Side-chain swaps in a nanobody against bacterial cytochrome c

The starting design is a nanobody of 119 residues, modelled against a partly helical, partly looped face of a bacterial cytochrome c.

Target sequence: MKKVERGRYLVRIAGCNDCHTPGYLLGEGKVPEHLWLTGDKFGWRGPWGTTYASNLRLFVNAMTEDQWVAAARLLKARPPMPWFGLNSMHEEDLRALHQFIRHLGPAGEAAPAYVPPDQEPKPPYALFPSPPKEERK

Starting nanobody: QVQLVESGGGLVQPGGSLRLSCAASGSISSLAAVGWYRQAPGEQRESVASMFPYGLTYYADSVKGRFTISRDNAKNTVALQMNSLKPEDTAVYYCHAADPGYGRVEHYWGQGTQVTVSS

Predicted structure:
């Protein structure tokens, strides 16, 4: 129970809900907990293509706690997911995240697959700005 | 509905090698976690090696550097190459899949294959 409460706290302050919970940002964080972390069909488009926040309720619940810790250490992802934060997180906090997400249980469906830059994604999506061509820095 | 069938177990001397294979009959999502667990007599089943989406792998500390997991999606198979085997590796080895669906994660287990490492 203490780790579940720690995991809940970490999800809030590490920003997992910001992208992985539909409506979280626009709803000013006012999303009921049973709807948290189900992934989103809202795309994040930039030079890397279009990425979607995965359904953590499915992805993390498919792992044991030890498997999750190992995966979080090795994860690399496309923008805007700040995967390097998970790589740096203390092991006890990674375990707390797993316990909280397991407490929530599986829910929802898989997020859409990555769309390469030469393909147009289905709306809605946010388009990341690019630097001007004449000025690289 | 998925069935998992293991093969490749047997008796081997310490320092030897074995290759386990697991064939799936049925459709497993590309988002599934697949891998190998083992259970020695009187012990709990433990994860040995697993493959997750996005190229992620897991190996138990006791097998790192000695075991290699691989997956052939075209043939719907998962393999475990076991090198430098030790008596402590003696166990029943189970193929496992955790396949996410709508609102749940389905778990599939094979029947197990015995690996015995003995001089």
């Amino acid at each position: 129970m203490k780790k579940v409460e720690r995991g809940r706290y970490l999800v809030r302050i590490a920003g997992c809900n910001d992208c992985h919970t539909p409506g979280y940002l626009l709803g000013e964080g006012k999303v009921p907990e049973h709807l948290w972390l189900t992934g989103d069909k809202f795309g994040w488009r930039g030079p890397w293509g279009t990425t979607y926040a995965s359904n953590l309720r499915l992805f993390v619940n498919a792992m044991t706690e030890d498997q999750w810790v190992a995966a979080a250490r090795l994860l690399k992802a496309r923008p805007p997911m700040p995967w390097f934060g998970l790589n740096s997180m203390h092991e006890e906090d990674l375990r707390a995240l797993h316990q909280f997400i397991r407490h929530l249980g599986p829910a929802g469906e898989a997020a859409p697959a990555y769309v390469p830059p030469d393909q147009e994604p289905k709306p809605p999506y946010a388009l990341f700005p690019s630097p001007p061509k004449e000025e690289r820095k | 509905q998925v069935q998992l069938v293991e093969s490749g177990g047997g008796l081997v001397q310490p320092g030897g090698s074995l290759r386990l294979s697991c064939a799936a009959s049925g459709s497993i999502s590309s988002l599934a976690a697949v891998g190998w667990y083992r259970q020695a007599p009187g012990e709990q089943r433990e994860s040995v090696a697993s493959m997750f989406p996005y190229g992620l792998t897991y190996y138990a500390d006791s097998v790192k550097g000695r075991f290699t997991i691989s997956r052939d999606n075209a043939k719907n198979t998962v393999a475990l190459q076991m090198n430098s085997l030790k008596p402590e590796d003696t166990a029943v080895y189970y193929c496992h899949a955790a396949d996410p669906g709508y609102g749940r994660v389905e778990h599939y287990w094979g029947q197990g294959t015995q690996v015995t490492v003995s001089s």

Numbering runs sequentially along each chain and follows no antibody scheme. The nanobody's CDR2 loop lies against the target's helices, from Phe59 to Leu75, while its Tyr37, Ser47 and Ser50 hydrogen-bond to target Gln67. CDR3 covers target Leu58, Asn61 and Ala62 and reaches the loop around target Gly108.

Every structure and every effect on binding here comes from computation, not experiment. Each mutant is made from, and compared with, the best design so far, called the parent.

1. Are glycine in place of Tyr58 and phenylalanine in place of Tyr102 likely to reinforce the nanobody's interaction with the target? No, they likely undermine it severely. In the parent, Tyr58 in CDR2 rests against target Asp66, Gln67 and Ala70, and Tyr102 in CDR3 against target Gly108 and Glu109. The mutant cannot be placed reliably. Glycine removes a whole ring and phenylalanine only a hydroxyl, but their effects cannot be separated here.

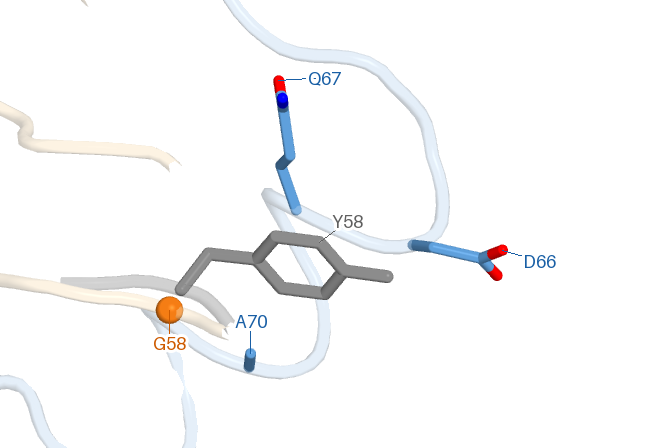
Glycine in place of Tyr58, overlaid on the parent's pose near target Asp66, Gln67 and Ala70, with the old side chain gray, the new residue orange and the target blue. Here and below, any dashes link polar atoms that lie close in one sampled model; a bond that most other predictions lack is treated as absent in the text.

2. Does leucine in place of Gly103 weaken predicted binding? Yes, greatly. This CDR3 glycine forms a backbone-to-backbone hydrogen bond with target Gly108, and with leucine no dependable pose emerges. Backbones this close may leave too little room for a bulky side chain.

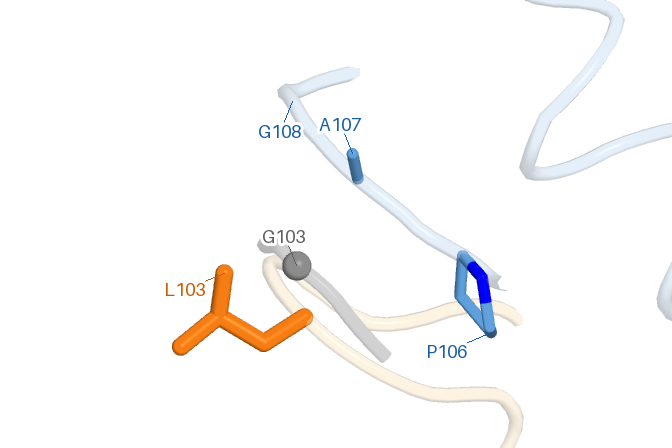
Leucine in place of Gly103, overlaid on the parent's pose near target Pro106, Ala107 and Gly108.

3. Gain, loss or no change from glutamine in place of Tyr58? A large predicted loss. The mutant has no trustworthy placement on the target. Glutamine can still hydrogen-bond, but it probably cannot replace the broad, flat surface that tyrosine lays against the target's helix.

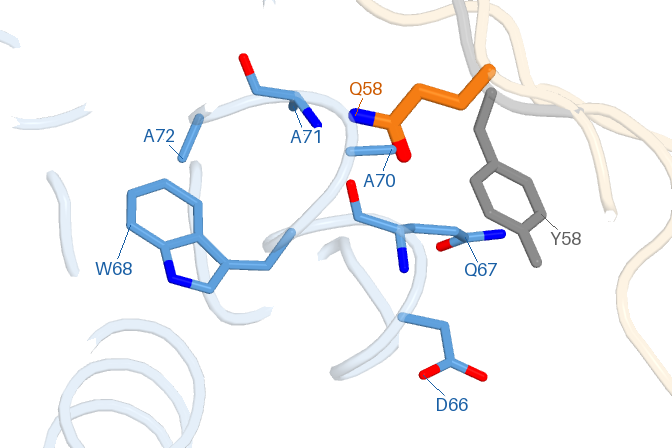
Glutamine in place of Tyr58, overlaid on the parent's pose near target Asp66, Gln67, Trp68 and Ala70 to Ala72.

4. Which direction does predicted binding move with alanine in place of Gly103? It stays about flat. Alanine keeps the backbone hydrogen bond to target Gly108 and adds contact with target Ala107. A methyl group seems to fit, though without clear benefit, and the parent keeps glycine.

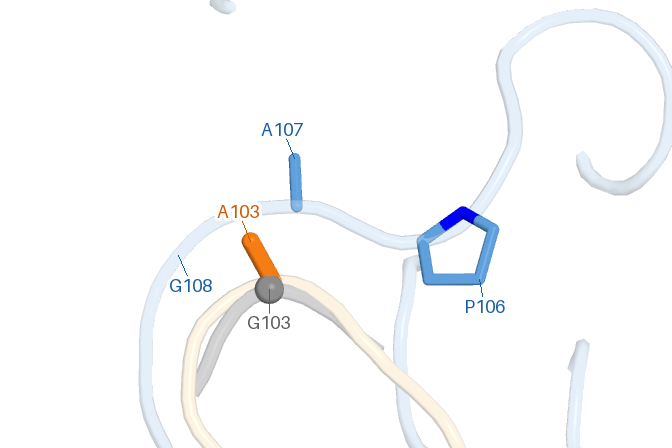
Alanine in place of Gly103, beside target Pro106, Ala107 and Gly108.

5. What is the predicted outcome of histidine in place of Tyr58? A large reduction in binding. Where tyrosine meets target Asp66, Gln67 and Ala70, histidine yields no reliable arrangement. An aromatic ring alone is apparently not enough, perhaps because this one is smaller and more polar.

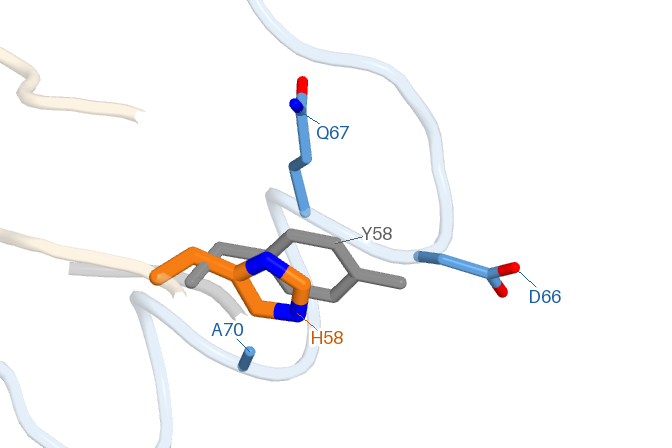
Histidine in place of Tyr58, near target Asp66, Gln67 and Ala70.

6. Is the mutant with serine in place of Leu56 expected to bind less well than the parent? Yes, far less well. Leu56 in CDR2 nestles among target Ala71, Leu74 and Leu75, and the serine mutant's position is uncertain. A short, polar side chain presumably leaves that hydrophobic patch poorly covered.

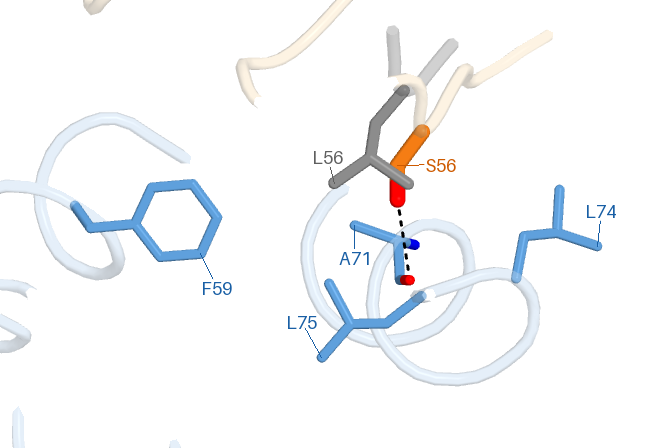
Serine in place of Leu56, near target Phe59, Ala71, Leu74 and Leu75.

7. Is the interaction likely to be reinforced by threonine in place of Tyr102? Yes, likely by a wide margin, and this mutant becomes the parent. Tyrosine lies against target Gly108 and Glu109, whereas threonine only grazes them, so the contacts do not explain the gain. A compact, branched residue may suit the shape of CDR3 better.

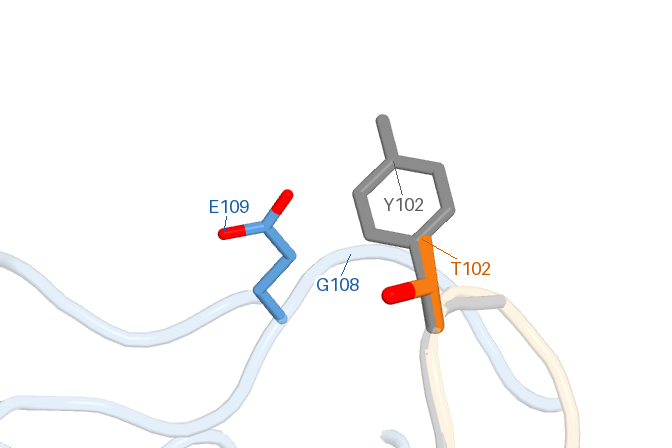
Threonine in place of Tyr102, beside target Gly108 and Glu109.

8. Does methionine in place of Leu56 weaken predicted binding? Yes, it does. Methionine keeps target Ala71 and Leu75 but trades target Leu74 for Phe59. Hydrophobic character preserves a pose, yet leucine's branched shape seems to fit this patch better than a flexible, unbranched chain.

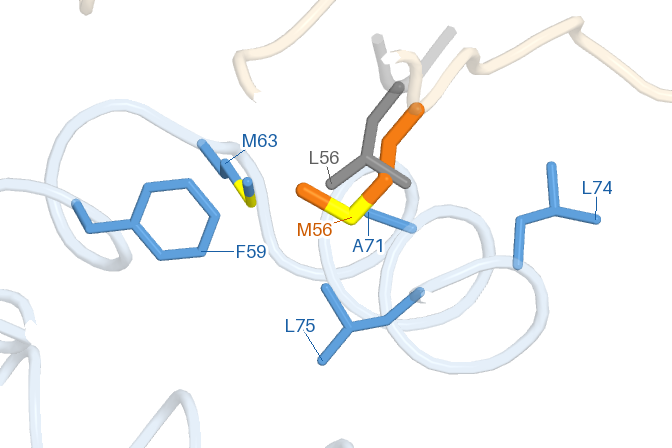
Methionine in place of Leu56, among target Phe59, Met63, Ala71, Leu74 and Leu75.

9. Gain, loss or no change from leucine in place of Ala98? A heavy predicted loss. Ala98 in CDR3 sits against target Ala62, and the leucine mutant finds no convincing pose. Two alanines in contact suggest a narrow gap, which leucine would overfill.

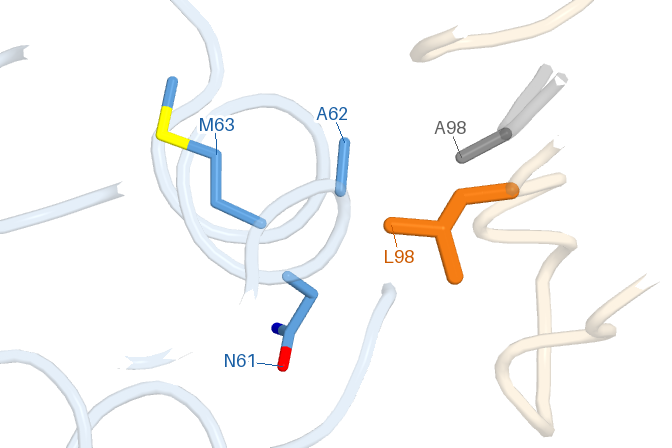
Leucine in place of Ala98, near target Asn61, Ala62 and Met63.

10. Which way does predicted binding move with threonine in place of Gly103? Steeply downward. The parent's backbone bond to target Gly108 gives way to a complex that cannot be modelled with confidence. Threonine branches right next to the backbone, which may crowd a spot that accepts alanine.

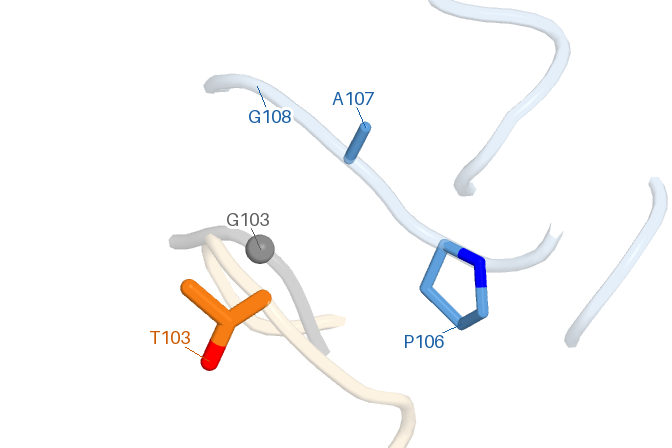
Threonine in place of Gly103, overlaid on the parent's pose near target Pro106, Ala107 and Gly108.

11. What is the computed binding outcome of aspartate in place of Gly103? A large reduction. Aspartate retains the backbone bond and makes a further hydrogen bond to the backbone of target Gly108, while nanobody Leu56 loses target Ala71. The added bond may not repay the cost of fitting a larger, charged group into a tight space.

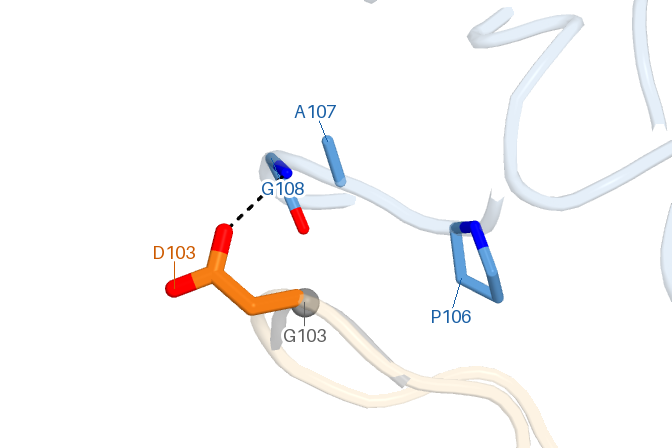
Aspartate in place of Gly103, beside target Pro106, Ala107 and Gly108.

12. Is the mutant with alanine in place of Thr102 predicted to bind less well than the parent? Yes, less well. Threonine brushes target Gly108 and Glu109, but alanine makes no lasting contact. Nanobody Gly103 also loses its bond to target Gly108, Leu56 loses target Ala71, and Tyr58 loses target Asp66. New contacts, from nanobody Leu31 to target Leu58 and Ala110 and from Tyr54 to target Ser54, do not compensate. Threonine may therefore help hold CDR3 in position.

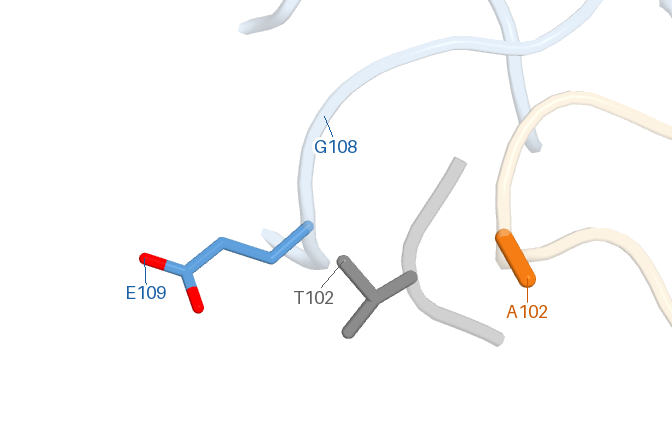
Alanine in place of Thr102, near target Gly108 and Glu109.

13. Is tyrosine in place of Pro100 likely to reinforce the interaction? Yes, it likely does, and the swap is carried forward. From this CDR3 position proline reaches only target Leu58, while tyrosine also meets target Phe59 and Ala110. Nanobody Tyr54 gains target Leu75, although Ala98 loses target Ala62 and Val105 loses target Pro106. The broad ring plausibly covers the hydrophobic surface more fully.

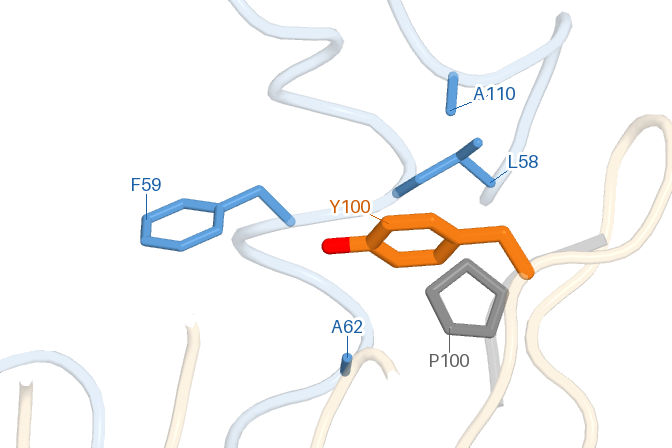
Tyrosine in place of Pro100, with target Leu58, Phe59, Ala62 and Ala110.

14. Does isoleucine in place of Tyr100 weaken predicted binding? It does. Isoleucine keeps target Leu58 but gives up Phe59 and Ala110, and nanobody Tyr54 loses target Leu75. Although hydrophobic, it appears to lack the ring's reach.

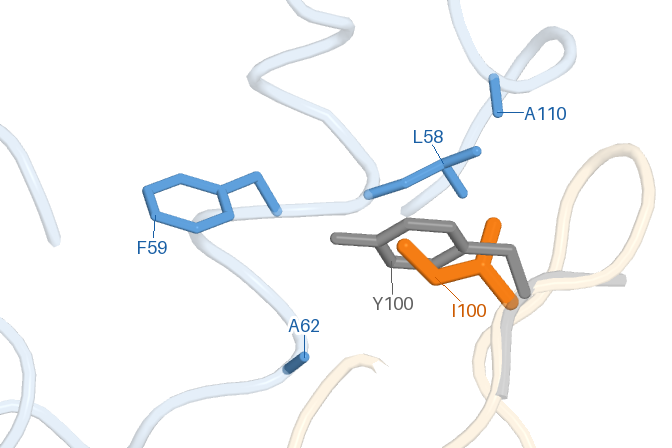
Isoleucine in place of Tyr100, with target Leu58, Phe59, Ala62 and Ala110.

15. Gain, loss or no change from glutamate in place of Pro53 together with isoleucine in place of Thr57? A predicted gain, and both CDR2 swaps join the parent. Glutamate touches target Phe59 as proline does, and isoleucine, like threonine, only skims target Leu74. These unchanged contacts offer no explanation, and neither swap can be credited alone.

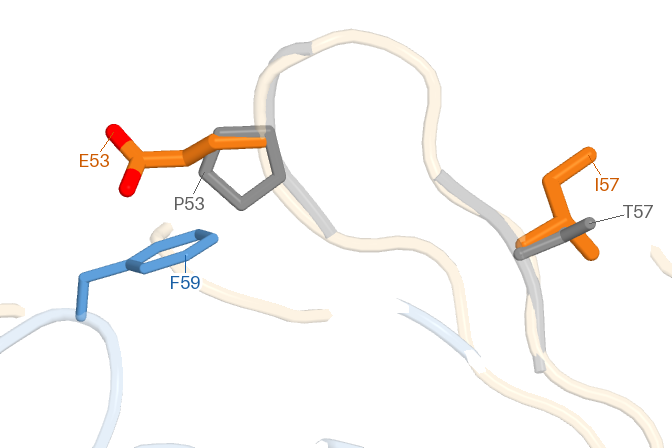
Glutamate in place of Pro53 and isoleucine in place of Thr57, with target Phe59.

16. Which direction does predicted binding move with threonine in place of Ser50? Essentially nowhere. Both side chains offer a hydroxyl from CDR2, and both hydrogen-bond to target Gln67. The extra methyl seems to matter little, and the parent keeps serine.

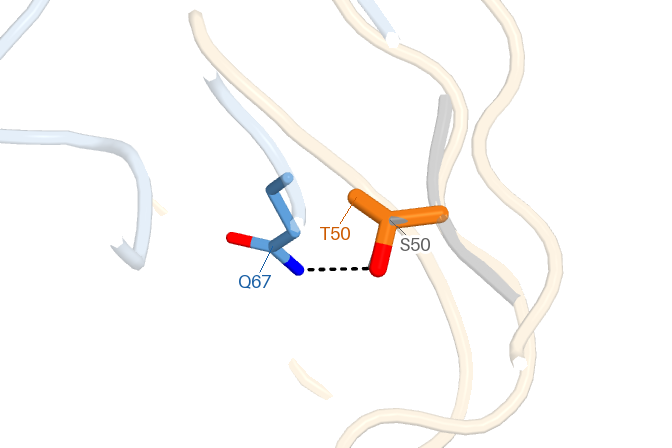
Threonine in place of Ser50, beside target Gln67.

17. What is the predicted outcome of arginine in place of Tyr58? A large reduction in binding. In the current parent, tyrosine leans on target Gln67 and Ala70, whereas arginine leaves the pose in doubt. Despite the nearby target Asp66, a flexible, positive side chain appears to be no substitute for the ring.

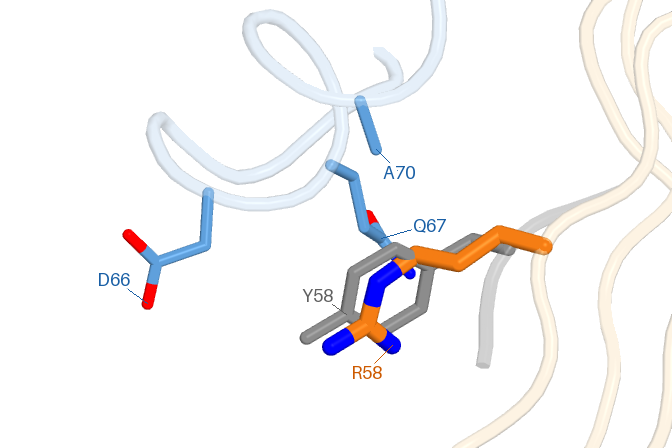
Arginine in place of Tyr58, near target Asp66, Gln67 and Ala70.

18. Is the mutant with methionine in place of Tyr100 expected to bind less well than the parent? Yes, less well. Tyrosine in this parent contacts target Leu58 and Phe59, and methionine reaches both as well as target Ala110. Contacts alone do not account for the drop, but a rigid ring may fit this surface more snugly than a flexible chain.

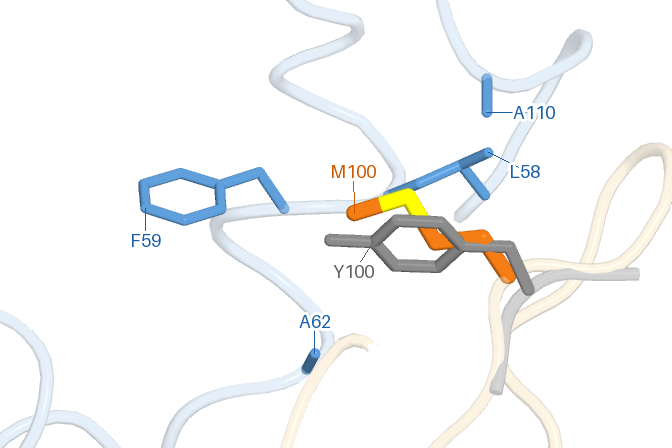
Methionine in place of Tyr100, with target Leu58, Phe59, Ala62 and Ala110.

The best design overall is mutant 15, which carries Glu53, Ile57, Tyr100 and Thr102. It is predicted to bind far better than the starting design, and its interface is modelled with confidence.

Final nanobody: QVQLVESGGGLVQPGGSLRLSCAASGSISSLAAVGWYRQAPGEQRESVASMFEYGLIYYADSVKGRFTISRDNAKNTVALQMNSLKPEDTAVYYCHAADYGTGRVEHYWGQGTQVTVSS

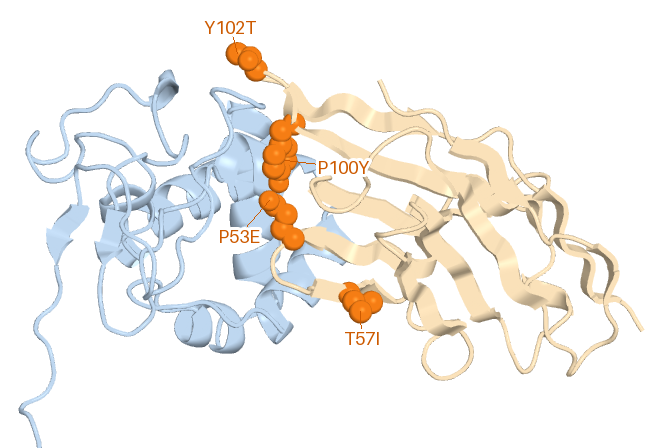
The whole final complex, with the target pale blue, the nanobody pale orange and the side chains that differ from the start as orange spheres.

Against the target's helices, the predictions favor well-shaped hydrophobic and aromatic side chains. The nanobody's position 58 wants tyrosine over target Gln67 and Ala70, position 56 wants leucine among target Ala71, Leu74 and Leu75, and position 100 does best with tyrosine against target Leu58 and Phe59. Hydroxyls at 37, 47 and 50 bond to target Gln67, with serine or threonine serving at 50. Nanobody Phe52, Tyr54 and Val105 add packing but are never varied, and Glu53 and Ile57 are supported only as a pair.

Along the target's loop, the predictions favor compact residues: threonine at nanobody position 102, which meets target Glu109 in the final model, and glycine or alanine at 103 for the backbone bond to target Gly108. They argue against anything larger than alanine at 103, leucine at 98, a small polar residue at 56, and giving up the tyrosine at 58 or 100.